Engineer: The target is an MSP domain-containing protein from Ascarididae: MPAAGGVSTHTLSNPSGVRLAFKVKSTNNNEYRLRPVYGFVEATGNSPLEITRSAGPPKNDKLVIQFKEAAADASDAAPLFKEGALLGELTLPLNAA

The starting antibody Fv is: VH: QVQLKESGPGLVAPSQSLSITCTVSGFSDRFISVNWIRQPPGKGLEWLGMIIGRKSEKYNSALKSRLSITKDNSKSQVFLKMNSLQTDDTARYYCARNSFWNLFLFALPYWGQGTLVTVSA VL: DIQMTQTTSSLSASLGDRVTISCRASHDTGLGLNWYQQKPDGTLKLLIYYALKLASGVPSRFSGSGSGTDYSLTISNLEQEDVATYFCQQVIQLPMTFGGGTKLEIK

Predicted structure:
């Protein structure tokens, strides 16, 4: 991510045979906007994640992706994250230059 | 401990079929894909396809008419079959798999040693 | 298909050097890019995934950088064991595709 601010696209790939739901957050919600915050990735599919950063000094912020298995007929990911155990969590760097 | 090992025929005549076996410890999880990759001598890596979970298979579209990937859970084996071999199918053939911890990324932390297949008249 | 280009096919450097290997994708990969090391015996090892993240057990002298279509692998403080061929791989579109490789030698 550029320190001058801007938009970057990340790609979430699902290498598994199960549909996944995700919830995305950053360690610095004041400087980052994430789109979408909730979503799905189909088995063997991909989903874009758009990250917009306000201008600011370089930092070592992180992107956190929580995920759960999703039923084929689920239409909204947000309720899935209100309760229950996560399948897993992935932390990725958000490096500003 | 995850281990993969390929076993193949070594030498095959043109127009014949190739069958390679990947023996894969720990592969039965529905989040795991077993991938086939080949490398012709002195060249780069080409992804051939994968089998995911119980029934999903994906193939490189350039080769899919000649490829079949199947598995036998009782033997911990994944099989690559390729029909109508030509000399340019000569390559080292690898199996590789992902890990649950890098879900979302298609990363392949576990590879077999590879097996050389030579297609020659 | 997404084409991955490593314009440097071989590279020669001295022990202790900092070496950078470049990879360019024909399409924006959104950090869906991995780096692998292939030793002379053919053994493959994941070094970097998601363009930036160090794989388990990989020395911290390896690092990844870049975004969009332009990515790099950096090896700081080059050691003899780093003699290998290095491949980038995109993972956002099937077929997954690899760069042509960059062979690193110690002079």
């Amino acid at each position: 991510m550029p320190a001058a601010g801007g938009v970057s696209t990340h790609t979430l790939s699902n290498p598994s045979g199960v549909r996944l739901a995700f919830k995305v957050k950053s360690t610095n919600n004041n400087e980052y906007r994430l789109r979408p915050v909730y979503g799905f990735v189909e088995a063997t599919g991909n989903s874009p994640l758009e990250i917009t950063r306000s201008a600011g000094p370089p930092k070592n912020d992180k992107l956190v992706i929580q995920f759960k298995e999703a039923a084929a007929d689920a239409s909204d990911a947000a309720p899935l994250f209100k309760e229950g155990a996560l399948l897993g969590e992935l932390t990725l760097p958000l490096n500003a230059a | 401990q995850v281990q993969l090992k390929e076993s193949g025929p070594g030498l095959v005549a043109p127009s014949q079929s190739l069958s390679i076996t990947c023996t894969v410890s720990g592969f039965s999880d529905r989040f795991i894909s077993v991938n086939w990759i080949r490398q012709p001598p002195g060249k780069g890596l080409e992804w051939l396809g994968m089998i995911i979970g119980r029934k999903s298979e994906k193939y490189n579209s350039a080769l899919k008419s000649r490829l079949s990937i199947t598995k036998d859970n009782s033997k911990s084996q994944v099989f690559l079959k390729m029909n109508s071999l030509q000399t340019d199918d000569t390559a080292r053939y690898y199996c590789a798999r992902n890990s649950f911890w890098n879900l979302f990324l298609f990363a392949l932390p576990y590879w077999g040693q590879g097996t050389l297949v030579t297609v020659s008249a | 298909d997404i084409q991955m280009t490593q314009t440097t096919s071989s590279l020669s450097a001295s022990l202790g050097d900092r070496v950078t290997i470049s990879c360019r994708a024909s399409h924006d990969t959104g950090l869906g890019l991995n780096w692998y090391q292939q030793k002379p015996d053919g053994t493959l090892k994941l070094l970097i995934y998601y363009a930036l993240k160090l794989a388990s057990g990989v020395p911290s002298r390896f690092s990844g950088s870049g975004s969009g279509t332009d990515y790099s692998l950096t090896i700081s403080n080059l050691e003899q064991e780093d003699v290998a061929t290095y491949f980038c791989q995109q993972v956002i579109q099937l077929p997954m595709t690899f760069g042509g490789g960059t062979k690193l030698e110690i002079k």

Where does it sit?

Analyst: On a largely stranded surface. VL lies along target H10 to S13 and reaches T91 to P93, while VH covers the P15 to V18 loop and a hydrophobic patch around L20 and F67. Numbering is sequential along each chain. All structures and outcomes here are computed predictions, not assay measurements.

Engineer: What does S to P at VH position 33 do?

Analyst: The serine only grazes target P15. The variant ranks worse, with no reliable pose. Proline may constrain the CDR-H1 backbone unfavorably.

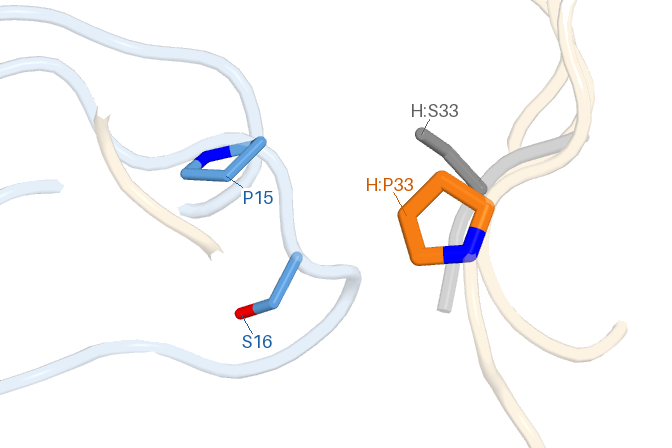
VH S to P at position 33, overlaid on the parent pose near P15 and S16, with the old side chain gray, the new orange and target residues blue. These views use one predicted model apiece and draw its polar contacts as dashes; only those that persist from model to model count as bonds in the text.

Engineer: Take F to G at VH position 31, L to A at VL position 31 and Y to D at VL position 50 together.

Analyst: VH F31 rests on target S16, V18 and L87. Both VL residues contact target H10, with Y50 also hydrogen-bonding to it and touching L92. Predicted affinity decreases sharply, and placement becomes uncertain. Lost hydrophobic surface is a plausible cause, though no change is isolated.

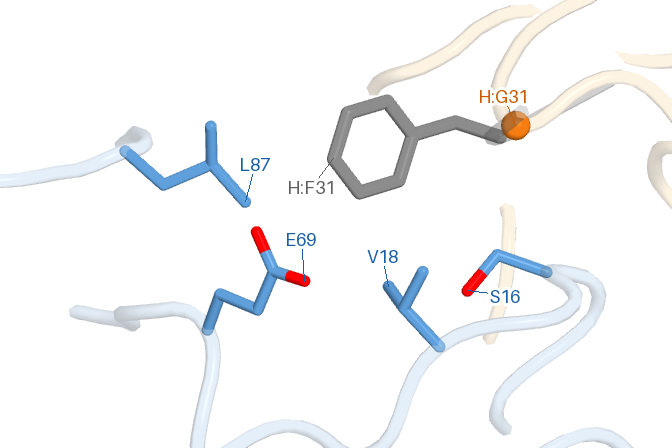
VH F to G at position 31, overlaid on the parent pose near S16, V18, E69 and L87.

Engineer: And I to F at VL position 92?

Analyst: The isoleucine lies against target T11, and its backbone hydrogen-bonds to N46. The predicted loss is large, with no dependable pose. A rigid ring may not fit there.

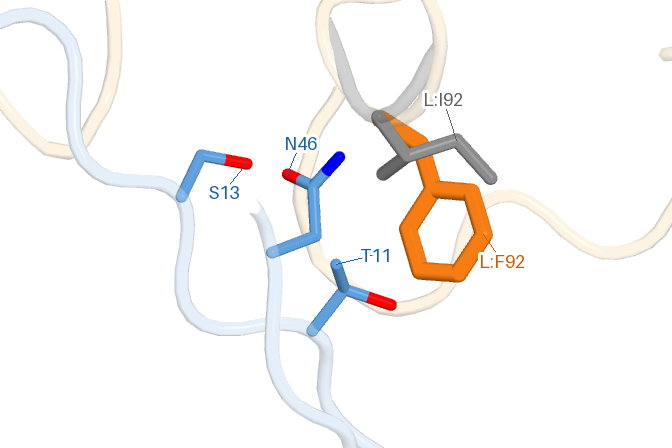
VL I to F at position 92, overlaid on the parent pose near T11, S13 and N46.

Engineer: What about R to N at VH position 30, G to I at VL position 30 and K to T at VL position 53?

Analyst: VH R30 forms a salt bridge with target E69, touches V18 and pairs backbones with G17. VL G30 pairs backbones with target T11, while VL K53 hydrogen-bonds to the T91 backbone and touches L92. The predicted effect is negative and the pose unresolved. Losing the charge pair could contribute, but so could either VL change.

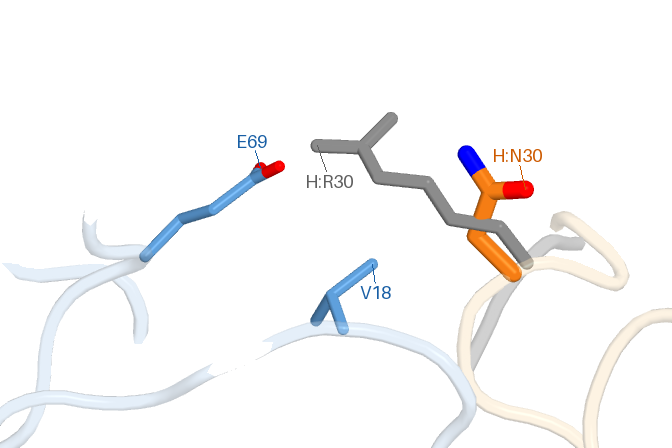
VH R to N at position 30, with target V18 and E69.

Engineer: How does N to R at VH position 98 fare?

Analyst: The asparagine brushes target P15. This step ranks far worse, without a trustworthy pose. A long, charged side chain probably crowds that loop.

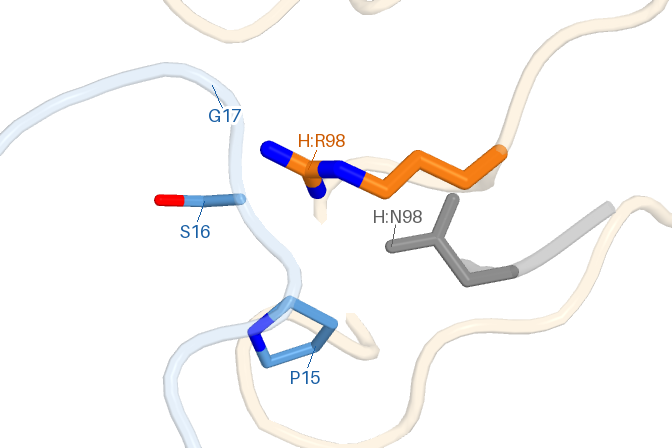
VH N to R at position 98, with target P15, S16 and G17.

Engineer: And L to N at VL position 31?

Analyst: The leucine leans on target H10. The change is predicted to impair binding severely, leaving placement uncertain. A small polar group may cover the histidine poorly.

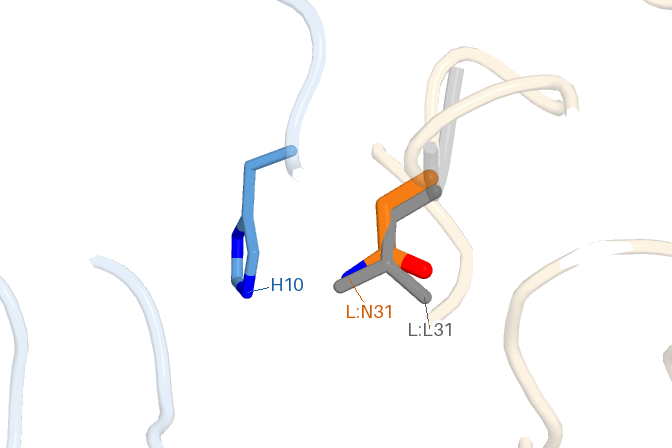
VL L to N at position 31, overlaid on the parent pose near H10.

Engineer: In VH, consider F to N at position 100, L to D at position 103 and F to G at position 104.

Analyst: F100 touches target L87, and L103 touches P15, L20 and F67. F104 nestles among target L20, F22, I65 and F67, pairing backbones with S13. Predicted affinity falls steeply, and no clear pose emerges. Together, the changes likely strip the patch of its nonpolar partners and put a charge beside it.

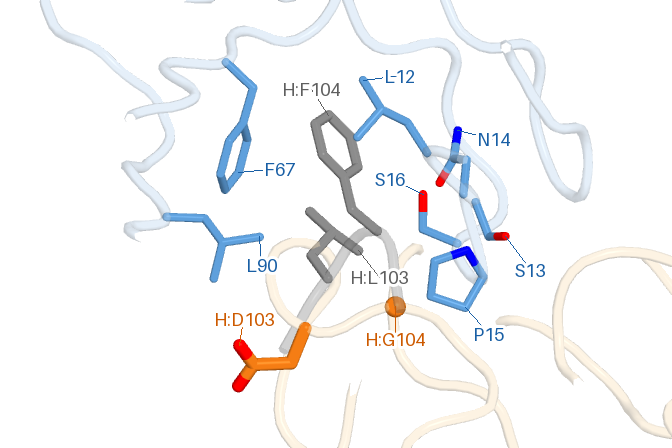
VH F to G at position 104 and L to D at position 103, overlaid on the parent pose near L12 to S16, F67 and L90.

Engineer: What happens with F to Y at VH position 31?

Analyst: The phenylalanine covers target S16, V18 and L87. Predicted affinity increases, and this becomes the parent sequence. Tyrosine keeps that packing and adds a hydrogen bond to target E69, which probably explains the gain, although VH L103 leaves P15.

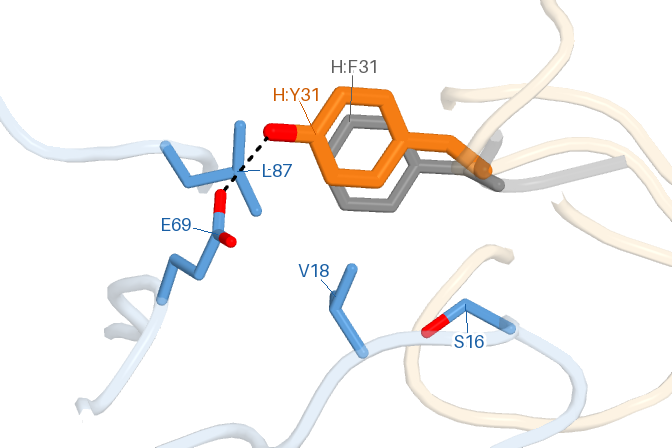
VH F to Y at position 31, with target S16, V18, E69 and L87.

Engineer: Now combine Y to T at VH position 31, F to M at VH position 104 and K to N at VL position 53.

Analyst: VH Y31 has the contacts just described, VH F104 fills the patch, including target L12 and V41, and VL K53 bonds to the T91 backbone. The combination ranks far worse, with no settled pose. Shorter side chains may miss E69 and T91, but individual effects are unknown.

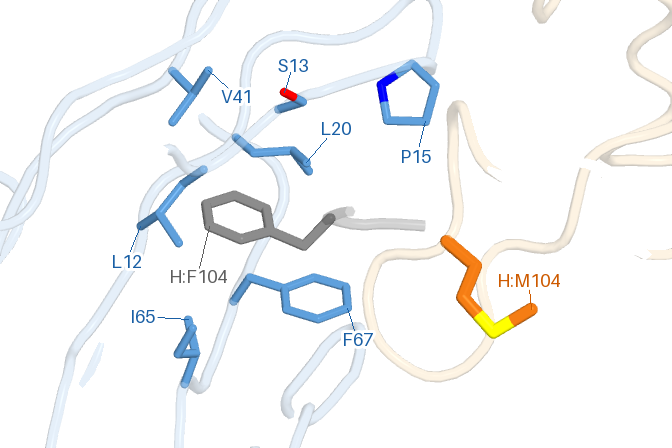
VH F to M at position 104, overlaid on the parent pose near L12, S13, P15, L20, V41, I65 and F67.

Engineer: What of F to N at VH position 106?

Analyst: The ring sits against target P15. The predicted effect is strongly negative and the pose uncertain. In this sequence, asparagine may not make up for the ring's packing.

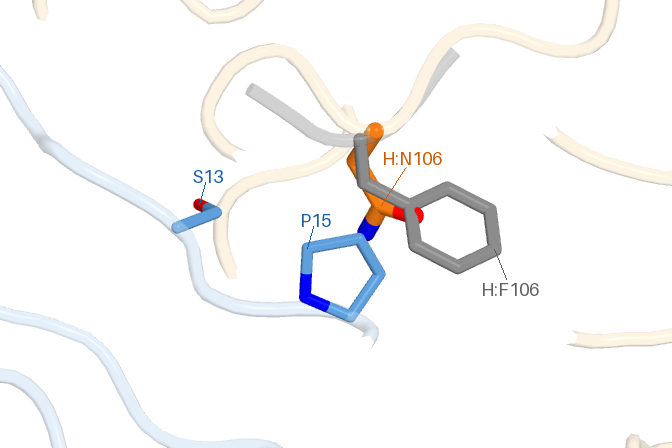
VH F to N at position 106, with target S13 and P15.

Engineer: And S to P at VH position 33, on this parent sequence?

Analyst: The serine still hardly reaches target P15. There is a large predicted loss. Proline and VH L103 both gain packing on P15, but VH L105 loses a backbone hydrogen bond with target S13. Added packing apparently cannot offset a disturbed backbone.

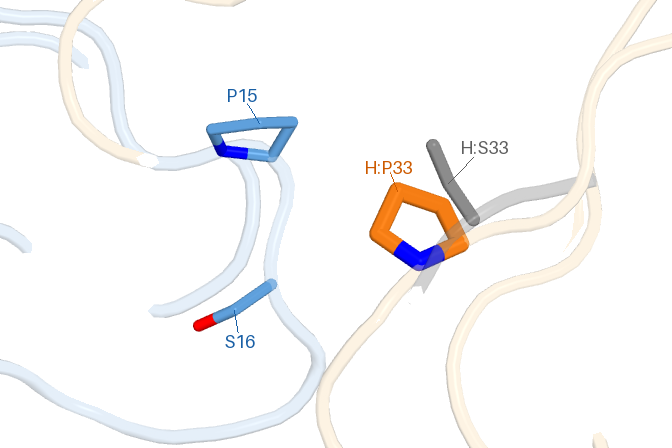
VH S to P at position 33, with target P15 and S16.

Engineer: How about G to K at VH position 53?

Analyst: The glycine has no lasting target contact. Predicted affinity decreases. Lysine finds no partner either, and the bond between VH L105 and target S13 disappears, suggesting an indirect effect.

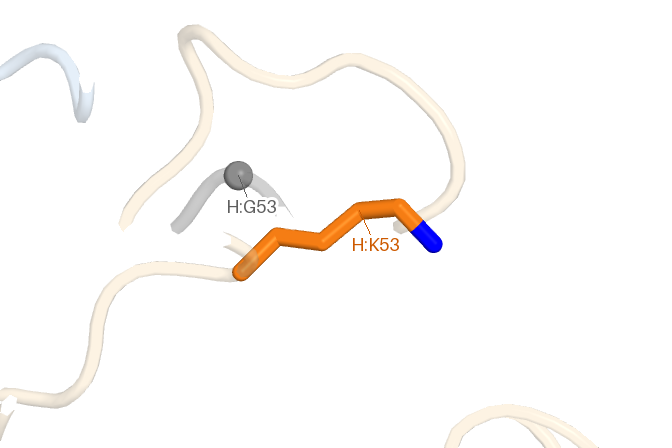
VH G to K at position 53, with no target residue close enough to draw.

Engineer: And L to Y at VL position 31?

Analyst: The leucine contacts target H10. The variant ranks worse. Tyrosine keeps that contact without adding any, and VH L105 again loses its bond to target S13, which may account for the drop.

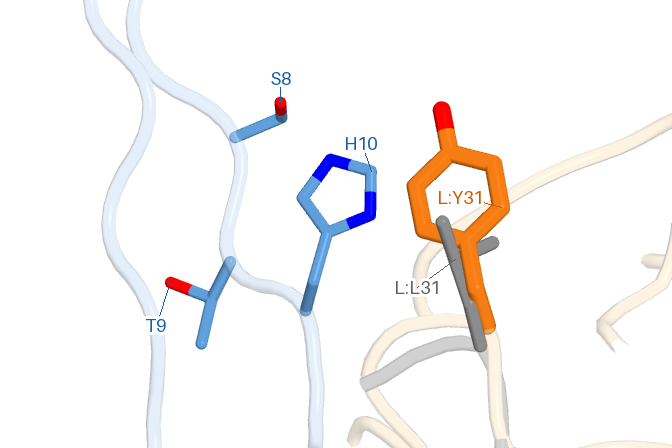
VL L to Y at position 31, with target S8, T9 and H10.

Engineer: What does K to V at VL position 53 do?

Analyst: The lysine hydrogen-bonds to the target's T91 backbone. The change is predicted to impair binding. Valine only skims target L92, and lacking a side-chain donor, it cannot replace that bond, the likely cost.

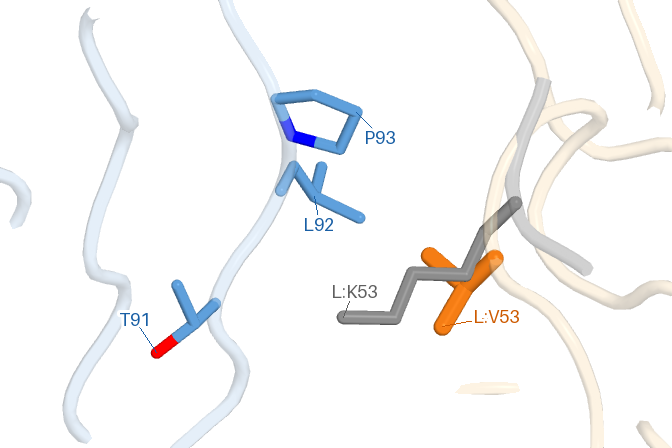
VL K to V at position 53, with target T91, L92 and P93.

Engineer: Take F to L at VH position 104, F to N at VH position 106 and L to Y at VL position 31 together.

Analyst: The old residues contact the target's hydrophobic patch and S13 backbone, P15, and H10, respectively. The result is a predicted gain, carried forward as the parent sequence. VH L104 keeps target L20, V41, F67 and the S13 backbone bond, while VH N106 touches S13 and P15. VL Y31 stays on target H10 and now hydrogen-bonds to S8, though VH L105 loses its S13 bond.

Both VH N106 and VL Y31 rank worse alone, so context matters. The smaller leucine may let them settle differently, but it is never tested by itself.

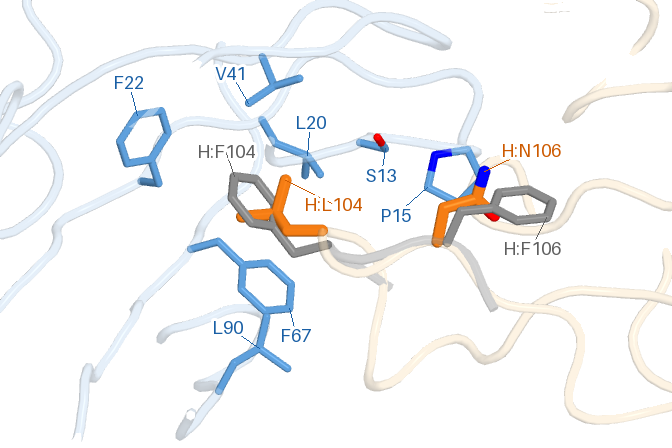
VH F to L at position 104 and F to N at position 106, with target S13, P15, L20, F22, V41, F67 and L90.

Engineer: And I to N at VL position 92?

Analyst: The isoleucine still touches target T11 and bonds through its backbone to N46. Predicted affinity decreases greatly. Asparagine hydrogen-bonds to T11, but those earlier contacts go, VH N98 and N106 leave target P15, and VH L104 leaves V41. Since phenylalanine also ranks far worse, both shape and nonpolar character seem to matter.

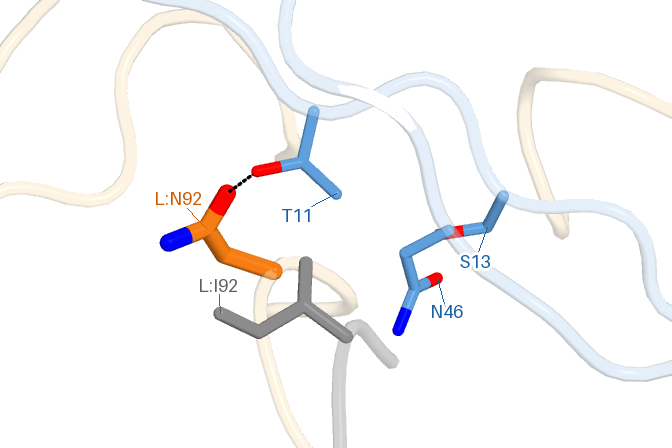
VL I to N at position 92, with target T11, S13 and N46.

Engineer: What about R to T at VH position 30, with Y to L at VL position 50 and L to P at VL position 52?

Analyst: VH R30 holds target G17, V18 and E69. VL Y50 hydrogen-bonds to target H10 and the T11 backbone and touches L92, while VL L52 meets P93. This step ranks far worse and lacks a reliable pose. Lost polar bonds or proline strain could be responsible.

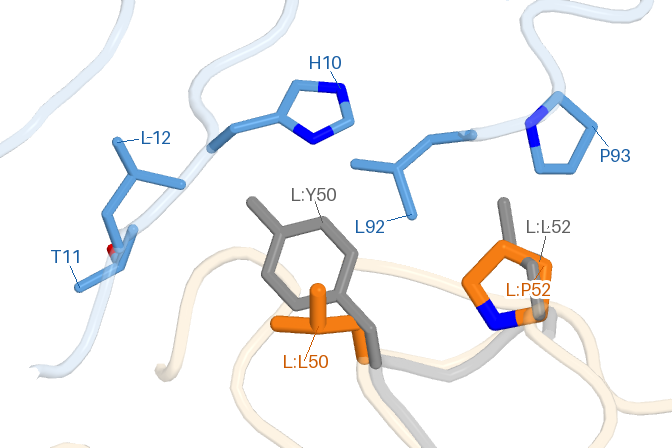
VL Y to L at position 50 and L to P at position 52, overlaid on the parent pose near H10, T11, L12, L92 and P93.

Engineer: And G to L at VL position 32?

Analyst: The glycine makes no persistent target contact. The change is predicted to improve binding and joins the parent sequence. Leucine lies against target T11 and S13, probably filling empty space. VH N106 gains a hydrogen bond to S13 and VL Y31 reaches T9, while VL V91 loses its backbone bond to S13.

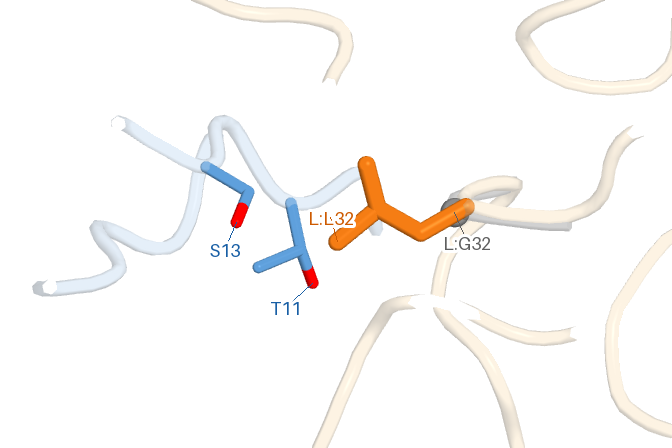
VL G to L at position 32, with target T11 and S13.

Engineer: Which design is best overall?

Analyst: The one carrying VH Y31, L104 and N106 with VL Y31 and L32. It ranks far better than the start, with a confidently predicted interface: VH: QVQLKESGPGLVAPSQSLSITCTVSGFSDRYISVNWIRQPPGKGLEWLGMIIGRKSEKYNSALKSRLSITKDNSKSQVFLKMNSLQTDDTARYYCARNSFWNLLLNALPYWGQGTLVTVSA VL: DIQMTQTTSSLSASLGDRVTISCRASHDTGYLLNWYQQKPDGTLKLLIYYALKLASGVPSRFSGSGSGTDYSLTISNLEQEDVATYFCQQVIQLPMTFGGGTKLEIK

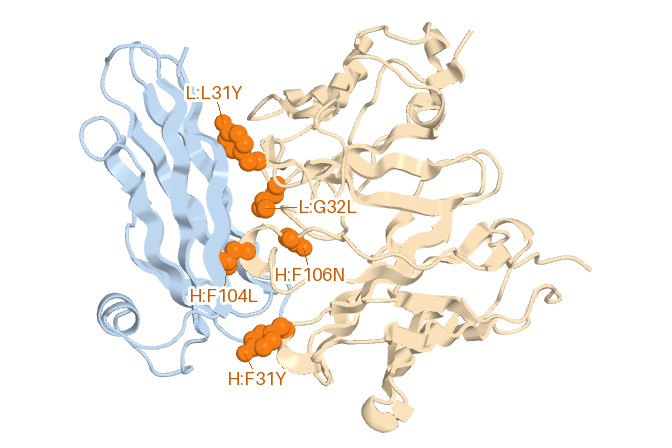
The final complex, with the target pale blue, the binder pale orange and side chains differing from the start as orange spheres.

Engineer: What does this target want from a binder?

Analyst: The predictions favor backbone pairing from VL G30 to target T11 and VH L104 to S13, with nonpolar side chains at VH 103 and 104 over L20 and F67. They favor tyrosine at VH 31 reaching target E69, leucine at VL 32, a long donor at VL 53 and isoleucine at VL 92. VH R30 and VL Y50 look worth keeping, though they change only in groups. VH N106 and VL Y31 are favored only in combination, alongside VH L104.

The predictions disfavor proline at VH 33, long basic residues at VH 53 and 98, and stripping the hydrophobic side chains from CDR-H3 wholesale.